The target is a TIGR02444 family protein. The site considered here is built mostly from helices and mixes hydrophobic side chains with polar and charged ones.

Target sequence: MNLLNGDDFWLFACDLYSKGDMQTRLLDYQNQQGKNVNLCLLLYYLDSLNLAISQAQLNELEQSIREFDQQVLKPLRATRAYLKANQTEIADYAVIRKELLSAELKLEKQQQQMLVEKMNTLTLEPNSRATNVMLYVGEL

The binder is a nanobody (VHH) of 115 residues, starting from this sequence: QLQLVESGGGLVQAGGSMRLSCAASRNDEFIAMGWHRQAPGKQRELVAKIIRTRTDYADSVKGRFTISRDNTKNTVYLQMNSLKVEDTAVYYCAAHTGFRHPTYWGQGTQVTVSS

Predicted starting complex, target first:
């Protein structure tokens, strides 16, 4: 099995997220079910490669990013939201916002790389009809 | 917050050319930028998209339209050549800043192609 490339996943994710119907669906998974968008994107990426994961493998992927999500990305997004709500009280808010958004995007890429590295330790089954995201969002 | 301002639209004869510009009000990093259009009574459709250096086009405009980006000016362009009456629509700029952010849209610019 060939190893996946983090840059190829990043480009796939950017393309998929720029599609209106997919963006709405991904944000609904996040906002209504608390699902991780990068994990959803990886699962769609695996579908595009005709690869299927098991529930156990999905659990490993989810676990591999749990601490990073809780300790880095969620607090960063909360900080950015607070600063936006209080922007009239923040000197140089526009510059600070830009730097925070740039850092957030780099950390999103880091989380994607963590998923790819974990996925590359797994042995996946070929499946031309894989619908991997349903294991994650469609509770079975 | 982030504002996208389209310019360059107007009236053009069939077979003519036109260049649209879309300037972002902030120098944000974007994961994707693109152009969509909406003709009267039709749904908004993708025209062209750019991700880093990769471009993608609707079949109806392939070979006639070119999307490009000037990252130093935070601007995306749509060069439209060999225009047809069916290209008549309001053209909207779209930008995507991150995976947990909504699409940002411009107000649109009218392109009218007369026969």
């Amino acid at each position: 099995m060939n190893l996946l490339n983090g840059d190829d996943f990043w480009l796939f994710a950017c393309d998929l997220y720029s599609k209106g119907d997919m963006q709405t669906r991904l944000l609904d998974y996040q906002n209504q079910q608390g699902k991780n968008v990068n994990l959803c994107l990886l699962l769609y990426y695996l579908d595009s490669l005709n690869l299927a994961i098991s529930q156990a493998q999905l659990n490993e992927l989810e676990q591999s990013i749990r601490e990073f999500d809780q300790q880095v990305l969620k607090p960063l997004r909360a900080t950015r939201a607070y600063l936006k709500a209080n922007q009239t009280e923040i000197a140089d808010y526009a510059v600070i916002r830009k730097e925070l958004l740039s850092a957030e995007l780099k950390l999103e890429k880091q989380q994607q790389q963590m998923l790819v590295e974990k996925m590359n330790t797994l042995t996946l089954e070929p499946n031309s009809r894989a619908t991997n995201v349903m294991l994650y969002v469609g509770e079975l | 917050q982030l504002q996208l301002v389209e310019s360059g639209g107007g009236l053009v004869q069939a077979g003519g050319s036109m260049r649209l510009s879309c300037a972002a009000s902030r120098n944000d990093e974007f994961i994707a930028m693109g152009w969509h259009r909406q003709a009267p009574g039709k749904q908004r459709e993708l025209v062209a998209k750019i991700i880093r250096t990769r471009t993608d086009y609707a079949d109806s405009v392939k070979g006639r339209f070119t999307i490009s980006r000037d990252n130093t000016k935070n601007t995306v362009y749509l060069q439209m050549n060999s225009l047809k009456v069916e290209d008549t629509a309001v053209y909207y700029c779209a930008a995507h800043t991150g995976f947990r952010h909504p699409t940002y849209w411009g107000q649109g610019t009218q392109v009218t192609v007369s026969s």

Every structure and outcome below is a computational prediction, untested by experiment. Residues are numbered sequentially along each chain, without an antibody numbering scheme. Each candidate is made from, and compared with, the best design so far, called the working design.

## Candidate 1: H96I

His96, in the binder's CDR3 loop, rests against the target's Ser18. Following H96I, the binder is predicted to bind much more tightly, and this becomes the working design.

Ile96 keeps that contact and also reaches the target's Tyr17. A branched hydrophobic side chain probably fits against the aromatic ring better than a polar imidazole does, and it sheds water more readily.

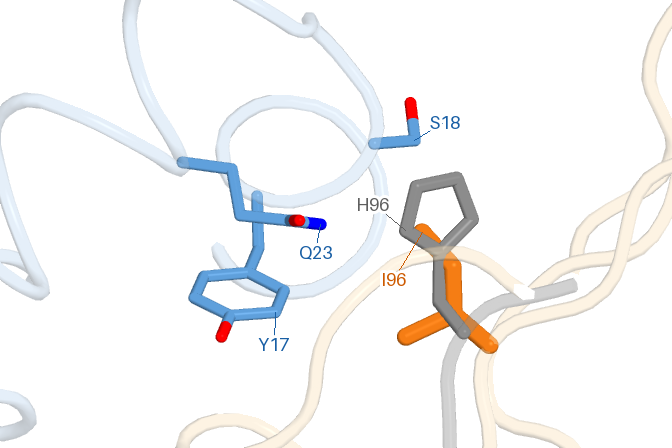
H96I beside target residues Tyr17, Ser18 and Gln23, with the old side chain gray, the new one orange and the target's residues blue. Throughout, dashed lines are the polar contacts of just the one model drawn; the discussion ignores those that don't recur across predictions.

## Candidate 2: T103N

Thr103 in CDR3 makes backbone and side-chain hydrogen bonds with the target's Gln23. Modelled in complex with the target, the T103N variant appears to be a far weaker binder, so threonine stays.

Asn103 makes the same kinds of bond, so the local contacts do not explain the drop. Elsewhere, the binder's Arg100 loses its hydrogen bond to the target's Gln30, which may mean that the loop shifts to accommodate asparagine.

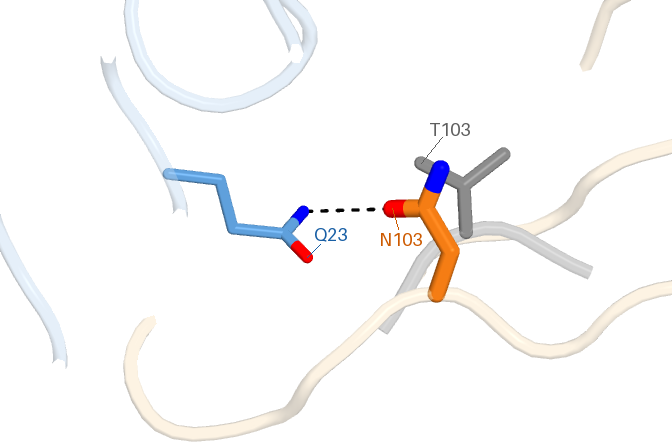
T103N beside the target's Gln23.

## Candidate 3: E29W

Glu29 in CDR1 only grazes the target's Leu105 and Lys106. Judged against the working design, the E29W variant's predicted hold is looser, and the mutation is dropped.

Trp29 lies against the target's Ser102 and hydrogen-bonds to it. These contacts may not repay the cost of adding a bulky ring and removing a negative charge near a lysine.

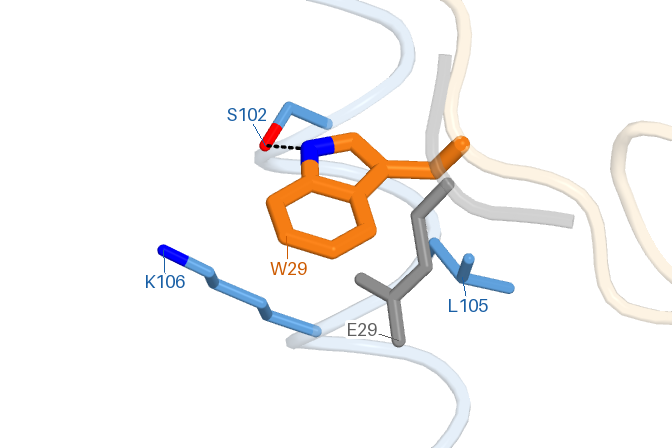
E29W with the target's Ser102, Leu105 and Lys106.

## Candidate 4: R100Y

Arg100 in CDR3 hydrogen-bonds to the target's Gln30, forms a salt bridge with its Glu108, and lies against its Val37 and Arg77. With R100Y, the binder is expected to bind more tightly, and the mutation is carried forward.

Tyr100 packs against all of these residues. It hydrogen-bonds to Arg77 and the backbone of Val37, and takes over a backbone hydrogen bond with the target's Tyr17 from the binder's Phe99. The likely gain is that repulsion between two arginines gives way to a hydrogen-bonded fit, outweighing the lost salt bridge.

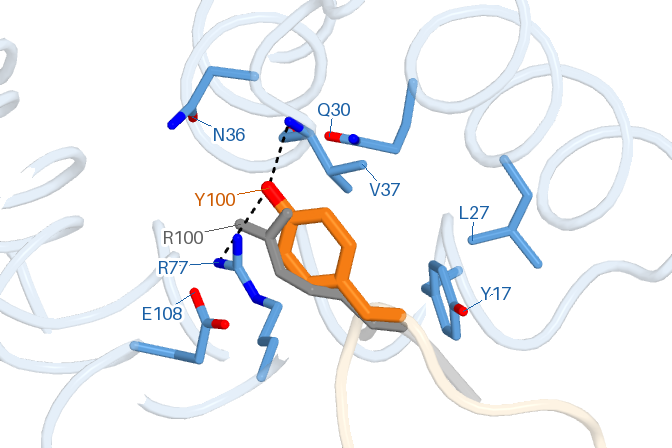
R100Y among the target's Tyr17, Gln30, Val37, Arg77 and Glu108.

## Candidate 5: R26Y+I51K+H101F

Arg26 in CDR1 sits near the target's like-charged Arg97, and Ile51 in CDR2 covers the target's Cys14 and Asp15. His101 in CDR3 touches the target's Arg80 and has a backbone hydrogen bond with its Tyr17. In the modelled complex, R26Y+I51K+H101F looks much weaker as a binder, and none of the mutations is kept.

Tyr26 meets the target's Ala94 and Arg97, and Phe101 adds contact with the target's Leu101. Lys51 forms a salt bridge with Asp15 but leaves Cys14, while nearby binder residues lose their packing against the target's Trp10 and Leu11. A charge disturbing this hydrophobic patch is a plausible cause, though no mutation is tested alone.

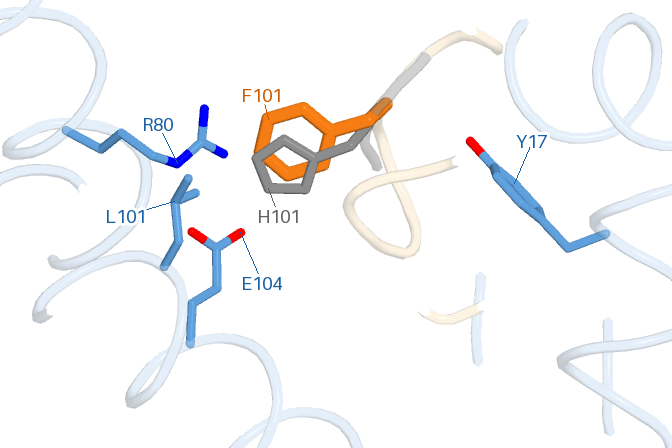
H101F with the target's Tyr17, Arg80, Leu101 and Glu104.

## Candidate 6: I96H

The binder's Ile96, which touches the target's Tyr17 and Ser18, returns to histidine. Compared with the working design, the I96H variant has a far looser computed hold, so isoleucine remains.

His96 retains only the Ser18 contact. This mirrors the first candidate and suggests that packing against Tyr17 still matters with the binder's Tyr100 in place.

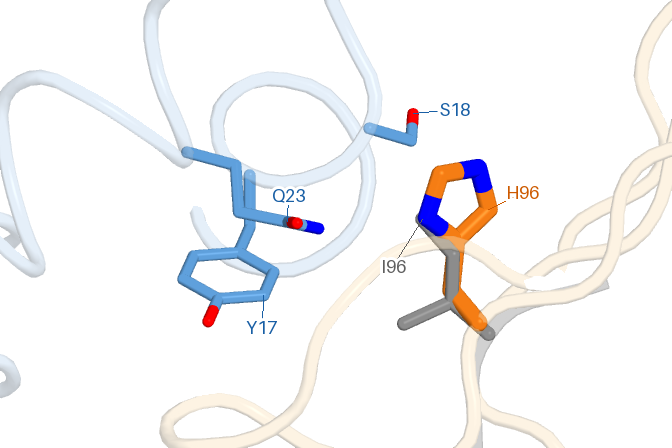
I96H beside the target's Tyr17, Ser18 and Gln23.

## Candidate 7: R26Q+A32V+R52E

In CDR1, Arg26 lies near the target's Arg97, and Ala32 scarcely reaches the target's Ser18. Arg52 in CDR2 forms a salt bridge with the target's Asp7, touches its Leu11 and sits close to its positive Lys109. Following R26Q+A32V+R52E, binding is predicted to be tighter, and all three mutations join the working design.

Gln26 hydrogen-bonds to Arg97, Val32 fills space against the target's Cys14 and Ser18, and Glu52 hydrogen-bonds to the target's Trp10 while still touching Leu11. The binder's Glu29 also gains packing and a hydrogen bond with the target's Ser102. Reduced charge repulsion and fuller packing could both contribute, but their shares cannot be separated.

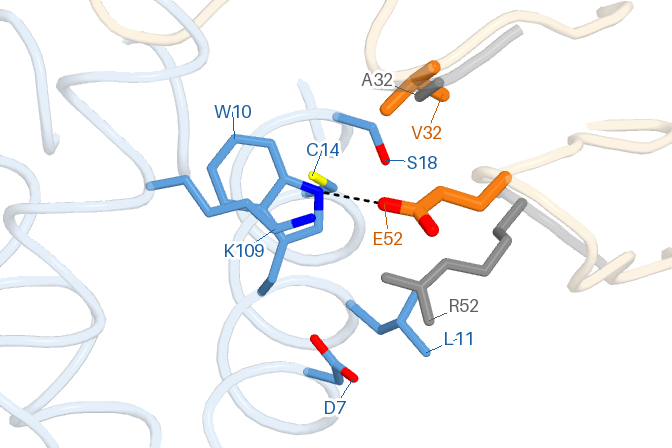
R52E and A32V with the target's Asp7, Trp10, Leu11, Cys14, Ser18 and Lys109.

## Candidate 8: T103A

The binder's Thr103, hydrogen-bonded to the target's Gln23, is trimmed to alanine. Modelled with the target, the T103A variant seems a weaker binder and is set aside.

Ala103 keeps the backbone hydrogen bond but has no hydroxyl for the other, which probably accounts for the loss. Since asparagine makes both bonds and still fares badly, shape appears to count as well.

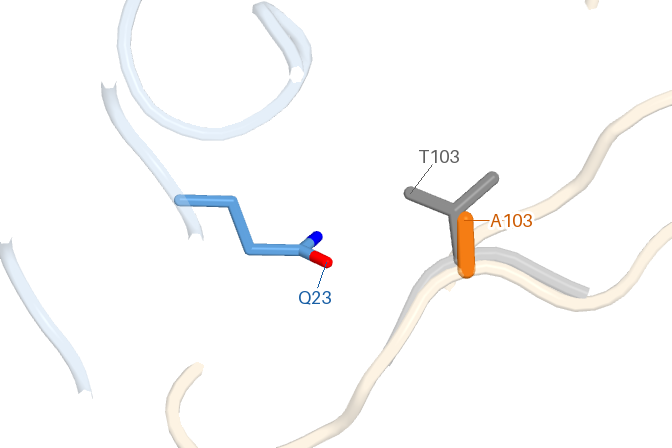
T103A beside the target's Gln23.

## Candidate 9: P102N

Pro102 in CDR3 just brushes the target's Gln23. Against the working design, the P102N variant's predicted hold is neither firmer nor looser, and proline is retained.

Asn102 makes only glancing contact with the target's Gln23 and Leu27. Although its neighbours in the loop engage the target, this side chain seems to contribute little.

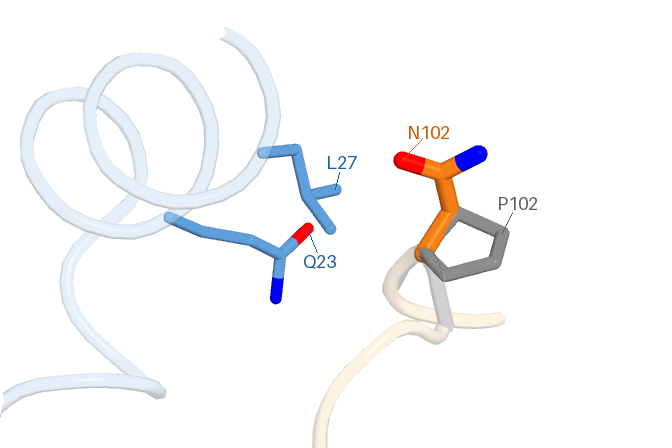
P102N near the target's Gln23 and Leu27.

## Candidate 10: F99L

Phe99 in CDR3 nestles among the target's Trp10, Ala13, Cys14, Tyr17 and Leu41. After F99L, the binder is expected to bind about as tightly as the working design, which keeps phenylalanine.

Leu99 still packs against Trp10, Tyr17 and Leu41, though no longer against Ala13 or Cys14. A sizeable hydrophobic side chain apparently serves this pocket even without an aromatic ring.

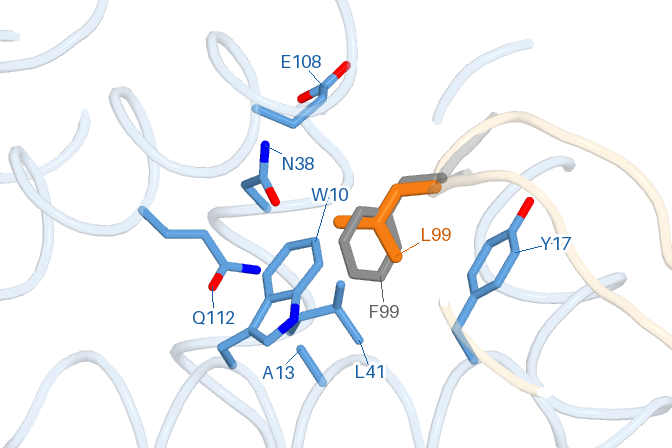
F99L among the target's Trp10, Ala13, Tyr17 and Leu41.

## Candidate 11: E29D

The binder's Glu29 now rests on the target's Ser102 and hydrogen-bonds to it. In the modelled complex, the E29D variant seems no different as a binder, so glutamate stays.

The shorter Asp29 gives up the packing but preserves the hydrogen bond and the charge. Taken with the tryptophan result, this suggests that a modestly sized acidic residue suits this lysine-flanked surface.

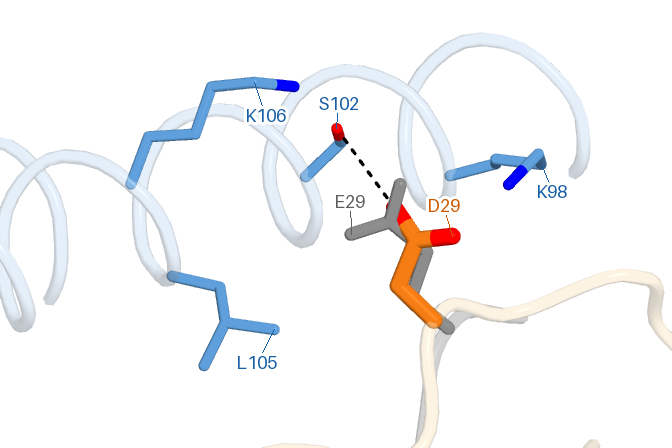
E29D with the target's Lys98, Ser102, Leu105 and Lys106.

## Candidate 12: E52I+I96L+Y104Q

The binder's Glu52 hydrogen-bonds to the target's Trp10 and touches its Leu11. In CDR3, Ile96 lies against the target's Tyr17 and Ser18, and Tyr104 skims the target's Arg97. Judged against the working design, E52I+I96L+Y104Q has a looser predicted hold and is not adopted.

Ile52 packs against the target's Trp10, Leu11 and Cys14 but loses the hydrogen bond. Leu96 keeps the same partners as isoleucine, and Gln104 has no stable target contact. The cost could lie in the missing acid or in leucine's different branching, but any of the mutations might be responsible.

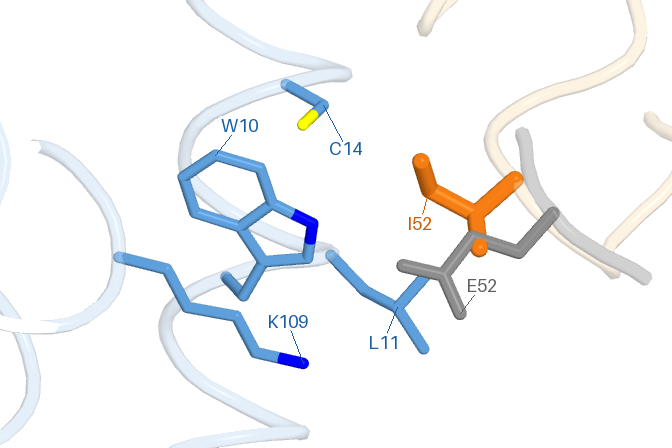
E52I with the target's Trp10, Leu11, Cys14 and Lys109.

## Candidate 13: Y100W

The binder's Tyr100 sits among the target's Gln30, Val37, Arg77 and Glu108, with hydrogen bonds to the target's Tyr17, Val37 and Arg77. Following Y100W, the binder is predicted to bind less tightly, so tyrosine is kept.

Trp100 packs against the same residues but makes none of those hydrogen bonds, although the binder's Phe99 regains its backbone bond with Tyr17. Tyrosine's advantage probably depends on its size and hydroxyl as well as its ring.

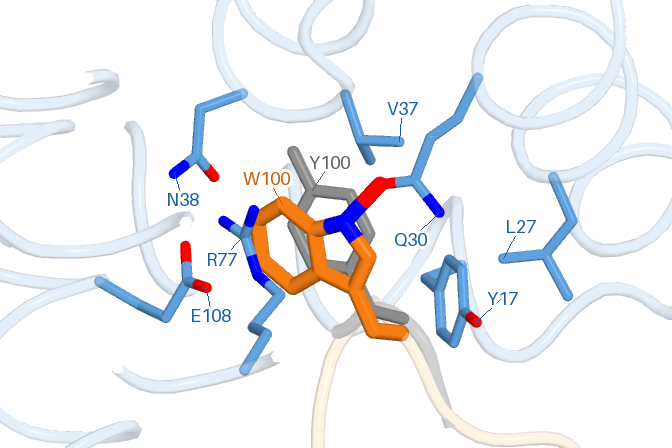
Y100W among the target's Tyr17, Gln30, Val37, Arg77 and Glu108.

## Candidate 14: I31M+I96L+F99T

Ile31 in CDR1 touches the target's Trp10, Cys14 and Leu105. In CDR3, Ile96 meets the target's Tyr17 and Ser18, while Phe99 fills the hydrophobic pocket. Modelled in complex, I31M+I96L+F99T appears a far weaker binder, and the working design is unchanged.

Met31 adds contact with Tyr17, and Leu96 keeps its partners. Thr99 hydrogen-bonds to the target's Glu108 but retains only Tyr17 from the pocket. Underfilling that pocket is a likely explanation, though the other mutations may share the blame.

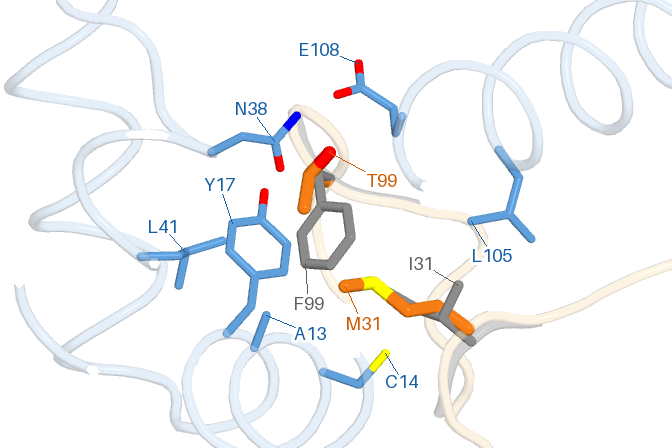
F99T and I31M with the target's Ala13, Cys14, Tyr17, Leu41, Leu105 and Glu108.

## Candidate 15: T103L

The binder's Thr103, with its hydrogen bonds to the target's Gln23, is replaced by leucine. Relative to the working design, the T103L variant's computed hold is far looser, and threonine stays.

Leu103 hardly contacts Gln23, and even the backbone bond is gone. Both larger replacements cost more than alanine does, which suggests that there is little room here.

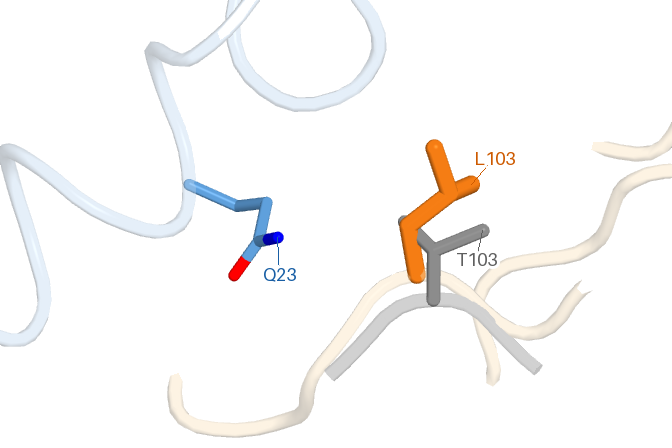
T103L beside the target's Gln23.

## Candidate 16: Q26S

The binder's Gln26 hydrogen-bonds to the target's Arg97. With Q26S, binding is predicted to be about as tight as before, and glutamine is retained.

Ser26 only just reaches Arg97, so the hydrogen bond seems dispensable. If this position helps in candidate 7, removing arginine's positive charge is the likelier reason.

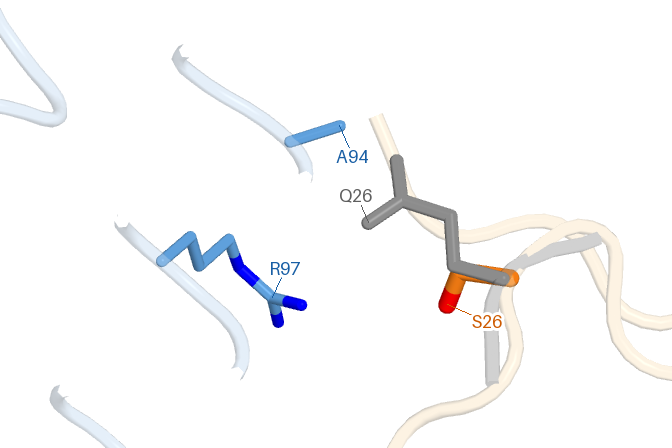
Q26S near the target's Ala94 and Arg97.

## The final design and what the target favors

The best design overall carries R26Q+A32V+R52E+H96I+R100Y. It is predicted to bind far more tightly than the start, and its interface is modelled with confidence.

Final sequence: QLQLVESGGGLVQAGGSMRLSCAASQNDEFIVMGWHRQAPGKQRELVAKIIETRTDYADSVKGRFTISRDNTKNTVYLQMNSLKVEDTAVYYCAAITGFYHPTYWGQGTQVTVSS

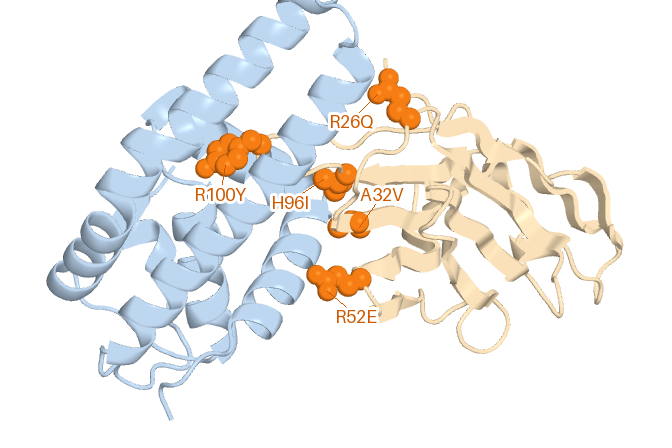
The whole final complex, with the target pale blue, the binder pale orange and the side chains that differ from the start as orange spheres.

The predictions favor an interface carried mainly by the binder's CDR3. They favor isoleucine at 96 against the target's Tyr17, and phenylalanine or leucine at 99 in the pocket lined by the target's Trp10, Tyr17 and Leu41. Tyrosine does best at 100, hydrogen-bonding to the target's Val37 and Arg77, as does a compact threonine at 103 beside the target's Gln23.

In support, the binder's Ile31, Val32 and Ile51 cover the area around the target's Cys14, and its Lys49 and Arg54 pair with the target's Asp15, although none of these is tested alone. An acidic residue suits binder position 29. A neutral polar residue at 26 and glutamate at 52 are favored only as part of a combination, while 102 tolerates asparagine.

The predictions argue against histidine at binder position 96, tryptophan at 29 or 100, and enlarging 103 or removing its hydroxyl. More tentatively, they discourage a small polar residue at 99, lysine at 51, and positive charges facing the target's Arg77, Arg97 or Lys109.